The binder, a 94-residue minibinder, covers a patch of strands and loops on a DUF427 domain-containing protein from Penicillium, where aromatic side chains lie among charged and polar ones. All structures and effects described here are predictions from a model, and none has been checked by experiment.

Target sequence: MPRALAKIGNRIIAETATWKIVEHNVYFPRSAIIDDSILQGSDQSTFCSWKGYASYWHLKVDGRTLENAAWYYRDPYDAAADIKDHVAFYKDSVQIIQES

Starting binder: LKLISEVLDVDLDEVYDKIKEKYPDAEVLGMSDIGDDVKLEIKVGDRIKYFMVYEDDNEPGIFHVLVSDLKRGLASAPPLIIVKQTDKGVEVIQ

Co-folded model of the target and the binder:
């Protein structure tokens, strides 16, 4: 069964049977986040000319805060509509595993 | 200098040579494997630039090279160059 996972240490923080790959990043459906309490709002925003403005989450896990370790597009441009509200993670902080 | 990755099957010394064509004064400070990707920390003049190298998701042997002034990079950026690993070496294709 196809499966994508996001892990911090041994803790699985996201899991899904359906995901998108855009520019080498795995985009998890928002519903794939196992525990919403790890998501802490961030003031950081960045701009992509074809996707729109990215918003960021800090990840609060096991007493640690991984600052700006996740991003998503709340209101993407039409070309990126299929990843609206999907969550992607920086690989320097989060291990991404794809199982076929 | 031997840049050897356990995660990418590309001649990183030749990729670095292609980076030096864009940045002739480049001096590599470090290399690390990040998941299935490689990050190069490169001094250019008085500044540090960060290069991410990854294999194309659909075409084996094709590698994207991104550059950023930020250590973590941006959530999205077009590549600086795209290269192909051939029998005769690394070739810039975009």
């Amino acid at each position: 069964m196809p499966r994508a996972l996001a892990k911090i240490g041994n803790r699985i923080i996201a899991e899904t049977a359906t995901w998108k790959i855009v520019e080498h990043n795995v985009y998890f459906p928002r519903s794939a986040i196992i525990d919403d309490s790890i998501l802490q709002g961030s003031d950081q925003s960045t701009f992509c000319s074809w996707k729109g403005y990215a918003s960021y989450w800090h990840l609060k896990v096991d007493g640690r805060t991984l600052e700006n370790a996740a991003w998503y597009y709340r209101d993407p441009y039409d070309a990126a509509a299929d990843i609206k509200d999907h969550v992607a993670f920086y690989k320097d902080s989060v291990q991404i595993i794809q199982e076929s | 200098l031997k840049l050897i990755s356990e995660v990418l099957d590309v001649d990183l010394d030749e990729v670095y040579d292609k980076i030096k064509e864009k940045y002739p004064d480049a001096e590599v400070l470090g290399m690390s494997d990040i998941g299935d990707d490689v990050k190069l920390e490169i001094k250019v003049g008085d500044r540090i630039k960060y290069f991410m190298v990854y294999e194309d998701d659909n075409e084996p042997g094709i590698f994207h090279v991104l550059v950023s002034d930020l250590k973590r990079g941006l959530a999205s950026a077009p590549p600086l160059i795209i290269v192909k690993q051939t029998d005769k070496g690394v070739e810039v294709i975009q």

At the outset, the binder's I34 and D37 meet target K91, while its D37, Y54 and D57 gather around target H24. A binder loop supplies the rest: R72 forms a salt bridge with target D92, A75 rests on target W71, and S76 hydrogen-bonds to target E23 and K51. Each variant makes changes to the binder and is compared with the baseline, the best design up to that point.

With Y54K and E55R, the design underperforms in silico. The binder's Y54 lies against target H24, which its E55 only grazes, and the variant has no reliable placement on the target. Losing the ring or adding two positive charges near the histidine could each be responsible.

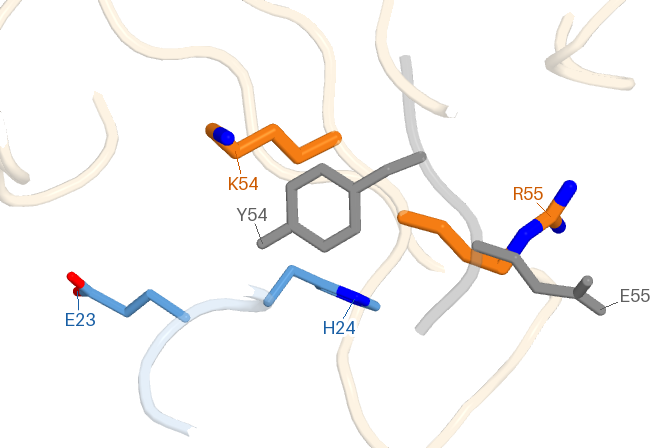
Y54K and E55R near target E23 and H24, with old side chains in gray, new ones in orange and target residues in blue. These views use one predicted model apiece and draw its polar contacts as dashes; some don't hold up in repeat predictions, and the text doesn't count them.

F63Y with L74P leaves the modelled interface essentially unchanged. Binder position 63 makes no lasting contact with either ring, and proline at 74 brushes target Y90 just as leucine does. The starting design remains the baseline.

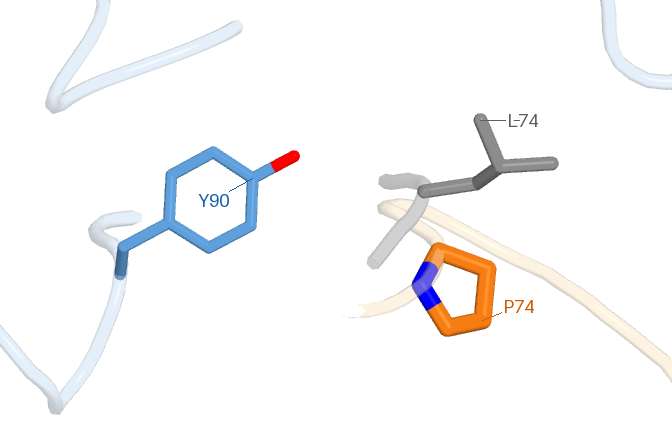
L74P beside target Y90.

Pairing G35A with F63Y brings a predicted gain. The binder's new methyl group at 35 packs against target K91, where glycine has no stable contact, while its Y63 stays out of the interface. Binder Y54 also reaches target E23, although some contacts with target H24 and N68 are lost. Alanine against the lysine's hydrocarbon stem is the likelier explanation, and both changes enter the baseline.

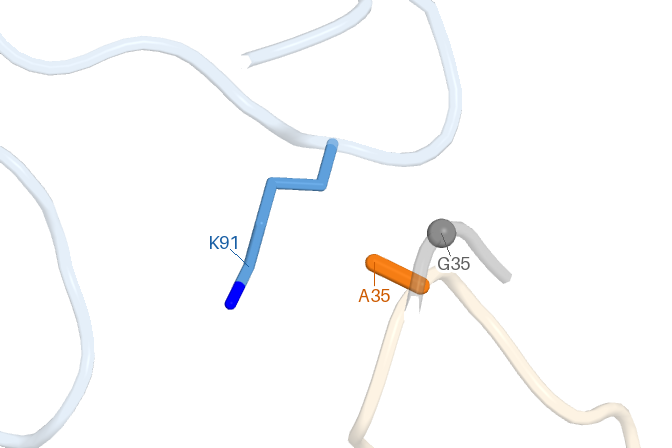
G35A beside target K91.

Y54F and R72Q produce a large predicted loss, with no dependable binding mode. In the baseline, binder R72 pairs with target D92, hydrogen-bonds to target S93 and the E67 backbone, and lies against target Y90. Glutamine is shorter and cannot form the salt bridge. That seems costly, but the hydroxyl of binder Y54 disappears at the same time.

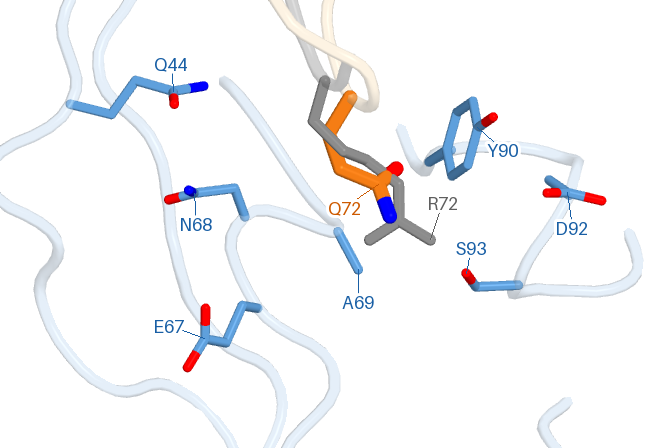
R72Q among target Q44, E67, N68, A69, Y90, D92 and S93.

For D37N with A75L, the predicted effect is strongly negative, and the model cannot settle on a complex. Asparagine removes the charge that binder D37 offers target K91. Leucine adds bulk where the binder's A75 already touches target W71, so it may crowd the loop.

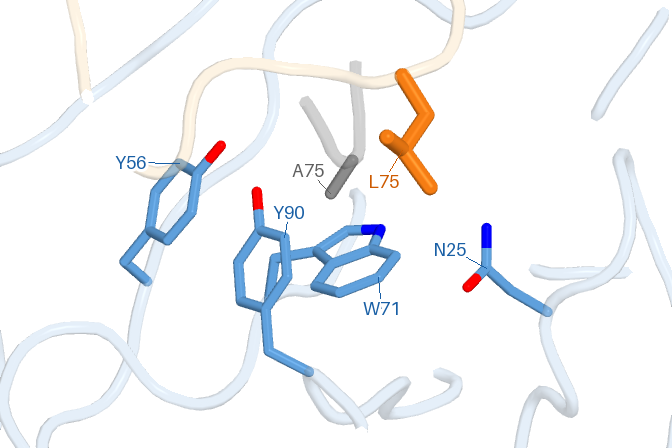
A75L near target N25, Y56, W71 and Y90.

The variant carrying A35G and K39I underperforms in silico. The binder's packing from position 35 onto target K91 vanishes, and I39 gives up the lysine's faint contact with target D92. A new backbone hydrogen bond from binder A75 to target K51 does not make up the difference. This supports a role for alanine at 35, without isolating it.

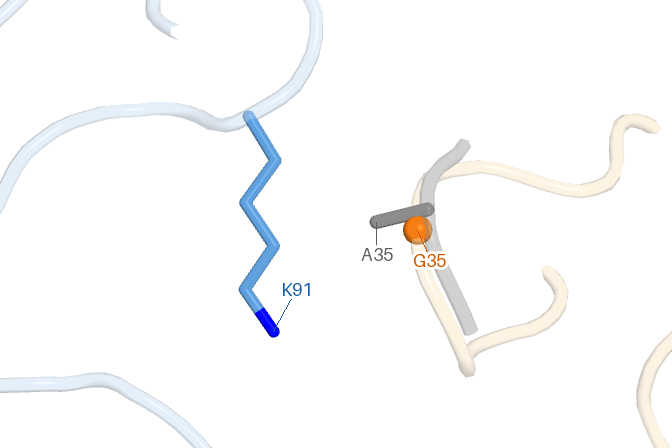
A35G beside target K91.

Under I34H and D57Y, the modelled interface deteriorates sharply and no convincing arrangement remains. Binder I34 normally packs against target K91 and D92, and binder D57 hydrogen-bonds to the backbone of target H24. A polar ring may be a poor substitute for the isoleucine, and tyrosine may be too large for the aspartate's place.

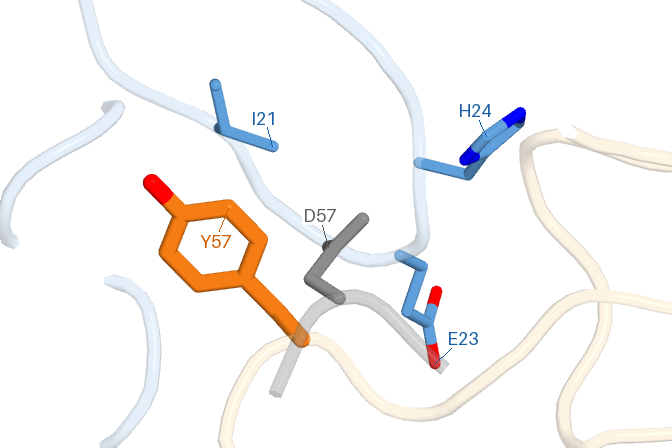
D57Y near target I21, E23 and H24.

D36E plus S76D gives a large predicted loss, again leaving the binder's position uncertain. Both original residues make only glancing contacts in the baseline, D36 with target H24 and S76 with target T46, F47, C48 and Y73. Broken contacts therefore explain little, though a carboxylate could be hard to accommodate among those uncharged neighbours of position 76.

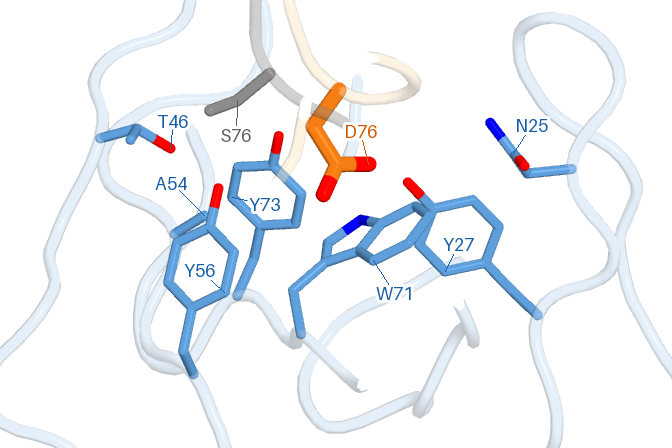
S76D laid onto the baseline pose, near target T46, Y56, W71 and Y73.

The predicted effect of I34L with A75V is negative. Binder L34 keeps target K91 but loses D92, while binder V75 touches target Y56 as well as W71. Several hydrogen bonds return, but the binder's A35 and Y54 come away from target K91 and E23, respectively. The extra reach at 75 may come at the expense of fit elsewhere.

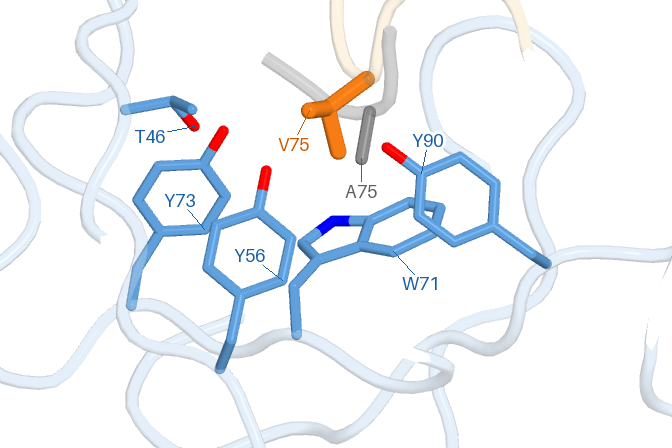
A75V near target T46, Y56, W71, Y73 and Y90.

Y54R and L74M underperform by a wide margin in silico, yielding no trustworthy complex. Arginine replaces the binder ring that covers target E23 and H24, and the nearby glutamate is apparently not enough to make a positive charge useful. Binder L74 hydrogen-bonds to target Y90 through its backbone, so any harm from methionine is harder to explain.

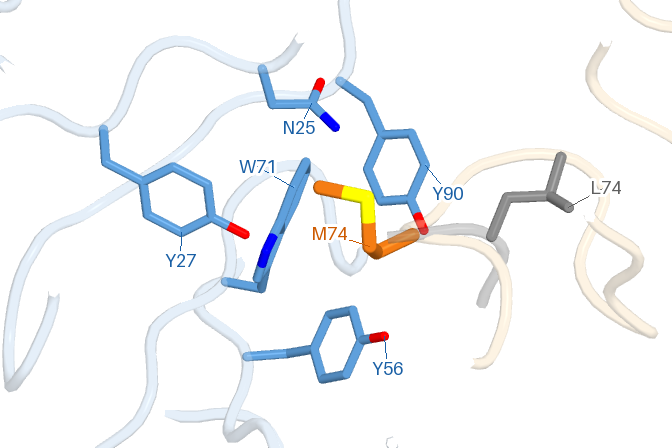
L74M laid onto the baseline pose, near target Y56, W71 and Y90.

Combining L74T with A75M leads to a predicted loss. Binder position 74 loses its backbone bond to target Y90, and M75 reaches only target W71, as alanine does. The binder's D57 and R72 each recover a hydrogen bond, but its Y54 leaves target E23. The longer side chain at 75 finds no new partner.

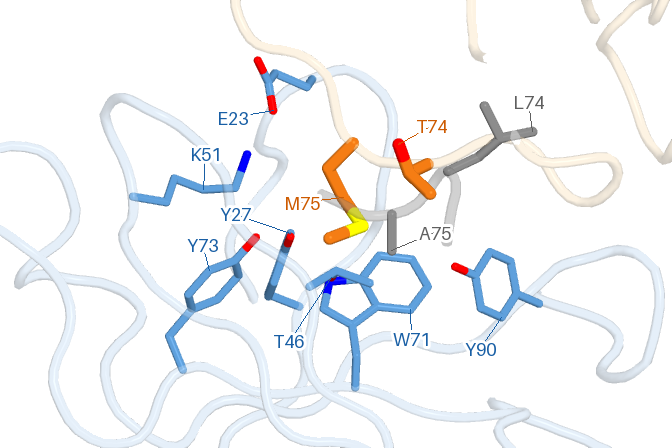
A75M and L74T near target T46, W71, Y73 and Y90.

With K39N and E55T, the modelled interface deteriorates severely and the binder finds no secure position. Its K39 and E55 only skim target D92 and H24, respectively, so direct contacts do not account for the size of the effect. Both sit in strands and might matter through the binder's own structure or charge.

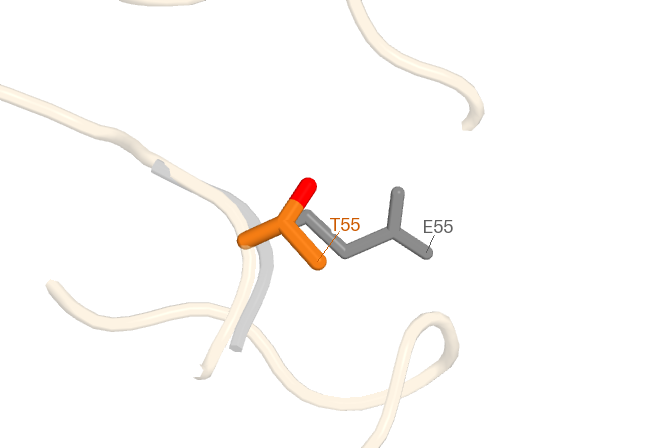
E55T laid onto the baseline pose, with no target residue close enough to be drawn.

D37N together with S76E has a strongly negative predicted effect, with no well-defined complex. Once more the binder loses the charge that pairs with target K91, and once more an acid goes in beside target T46, F47 and C48. Both features have accompanied large losses already, so their shares cannot be separated.

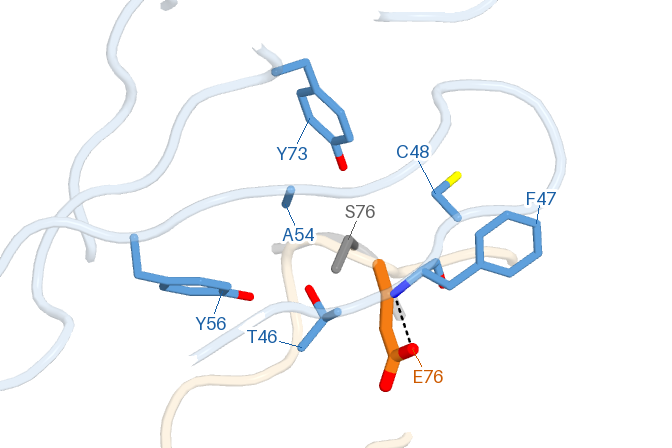
S76E near target T46, F47, C48, A54, Y56 and Y73.

Y54K with G73V results in a large predicted loss and an unresolved placement. The binder again gives up its ring against target E23 and H24. Its G73 makes a backbone hydrogen bond to target Y90, and a branched valine may restrict the loop shape that allows this.

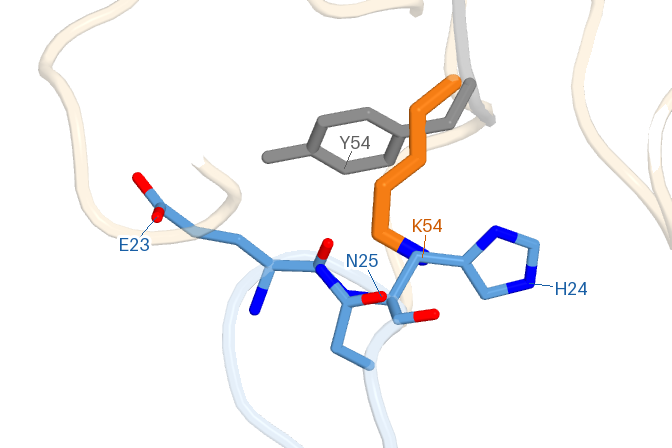
Y54K laid onto the baseline pose, near target E23, H24 and N25.

The variant with D37E and S76N outperforms the baseline in silico. Binder E37 preserves the salt bridge to target K91 and packs against target H24 instead of hydrogen-bonding to it, and binder D36 now packs there too. Where serine makes only light contact, the binder's N76 hydrogen-bonds to target Y56, W71 and Y73. A neutral amide, able to donate and accept hydrogen bonds, plausibly suits these aromatic residues better than an acid. Both changes are carried forward.

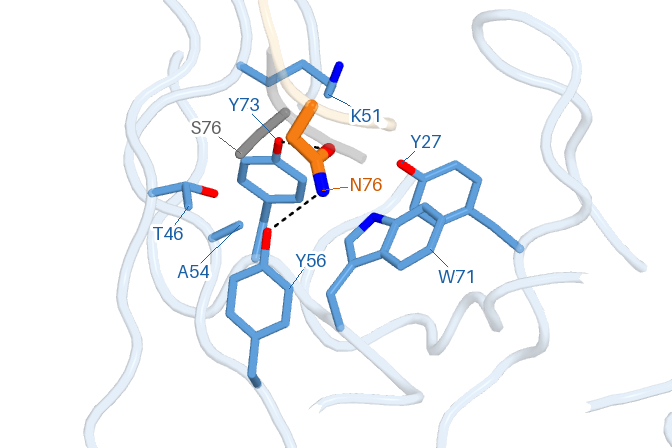
S76N among target T46, K51, Y56, W71 and Y73.

For L74P with N76S, the predicted effect is negative. Binder P74 retains the backbone bond to target Y90, but S76 trades the asparagine's three aromatic partners for target E23 and K51. The design falls behind despite new contacts, including binder P78 on target W50. Since L74P appeared harmless earlier, losing the asparagine is the more probable cause.

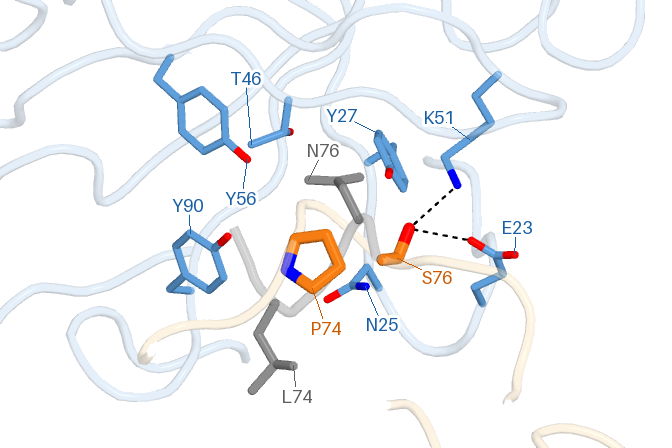
N76S and L74P near target E23, K51, Y56 and Y90.

When Y23K accompanies L74P, the modelled interface improves. The binder shifts on the target, and its P74 now packs against target Y56, W71 and Y90. Binder L66 and L70 pick up target E23 and T46, respectively, while some polar contacts go, including a salt bridge from binder D36 to target K91. Proline's compact ring seems to suit the aromatic cluster in this position, but its earlier appearances brought no gain. Binder residue 23 has no stable target contact before or after, yet could contribute indirectly. Both changes are kept.

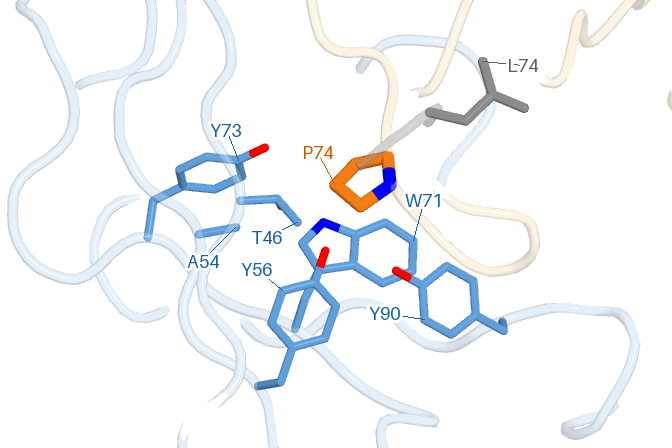
L74P near target Y56, W71 and Y90, with the previous binder laid onto the new pose.

This design is the best overall. It carries Y23K, G35A, D37E, F63Y, L74P and S76N, outperforms the start by a wide margin in silico, and has a confidently predicted interface.

Final binder: LKLISEVLDVDLDEVYDKIKEKKPDAEVLGMSDIADEVKLEIKVGDRIKYFMVYEDDNEPGIYHVLVSDLKRGPANAPPLIIVKQTDKGVEVIQ

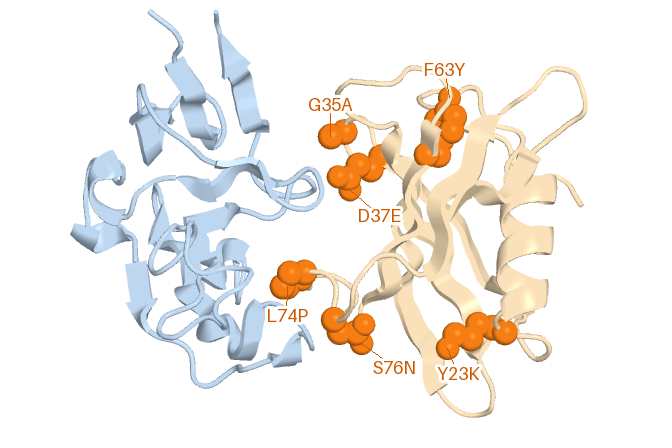
The final complex, with the target in pale blue, the binder in pale orange and side chains that differ from the start as orange spheres.

The predictions favor a binder that holds the target at three places. At target K91 and H24, they favor nonpolar packing from binder I34 and A35, an acid at 37 for the salt bridge, and Y54 and D57 against the histidine. At target D92 and S93, they favor the long, positively charged R72. At target Y56, W71 and Y90, they favor a compact binder loop of G73, P74 and A75, followed by a neutral polar residue at 76. Asparagine serves there, although in the final arrangement it bonds through its backbone to target S49, so its earlier side-chain network may not be essential.

Predicted losses accompany replacing binder Y54 or R72, neutralizing position 37, enlarging 73 or 75, and placing an acid at 76. Every variant that alters the lightly contacting K39 or E55 of the binder also falls behind. Because all changes come in pairs, these preferences are inferences, best supported where they recur with different partners.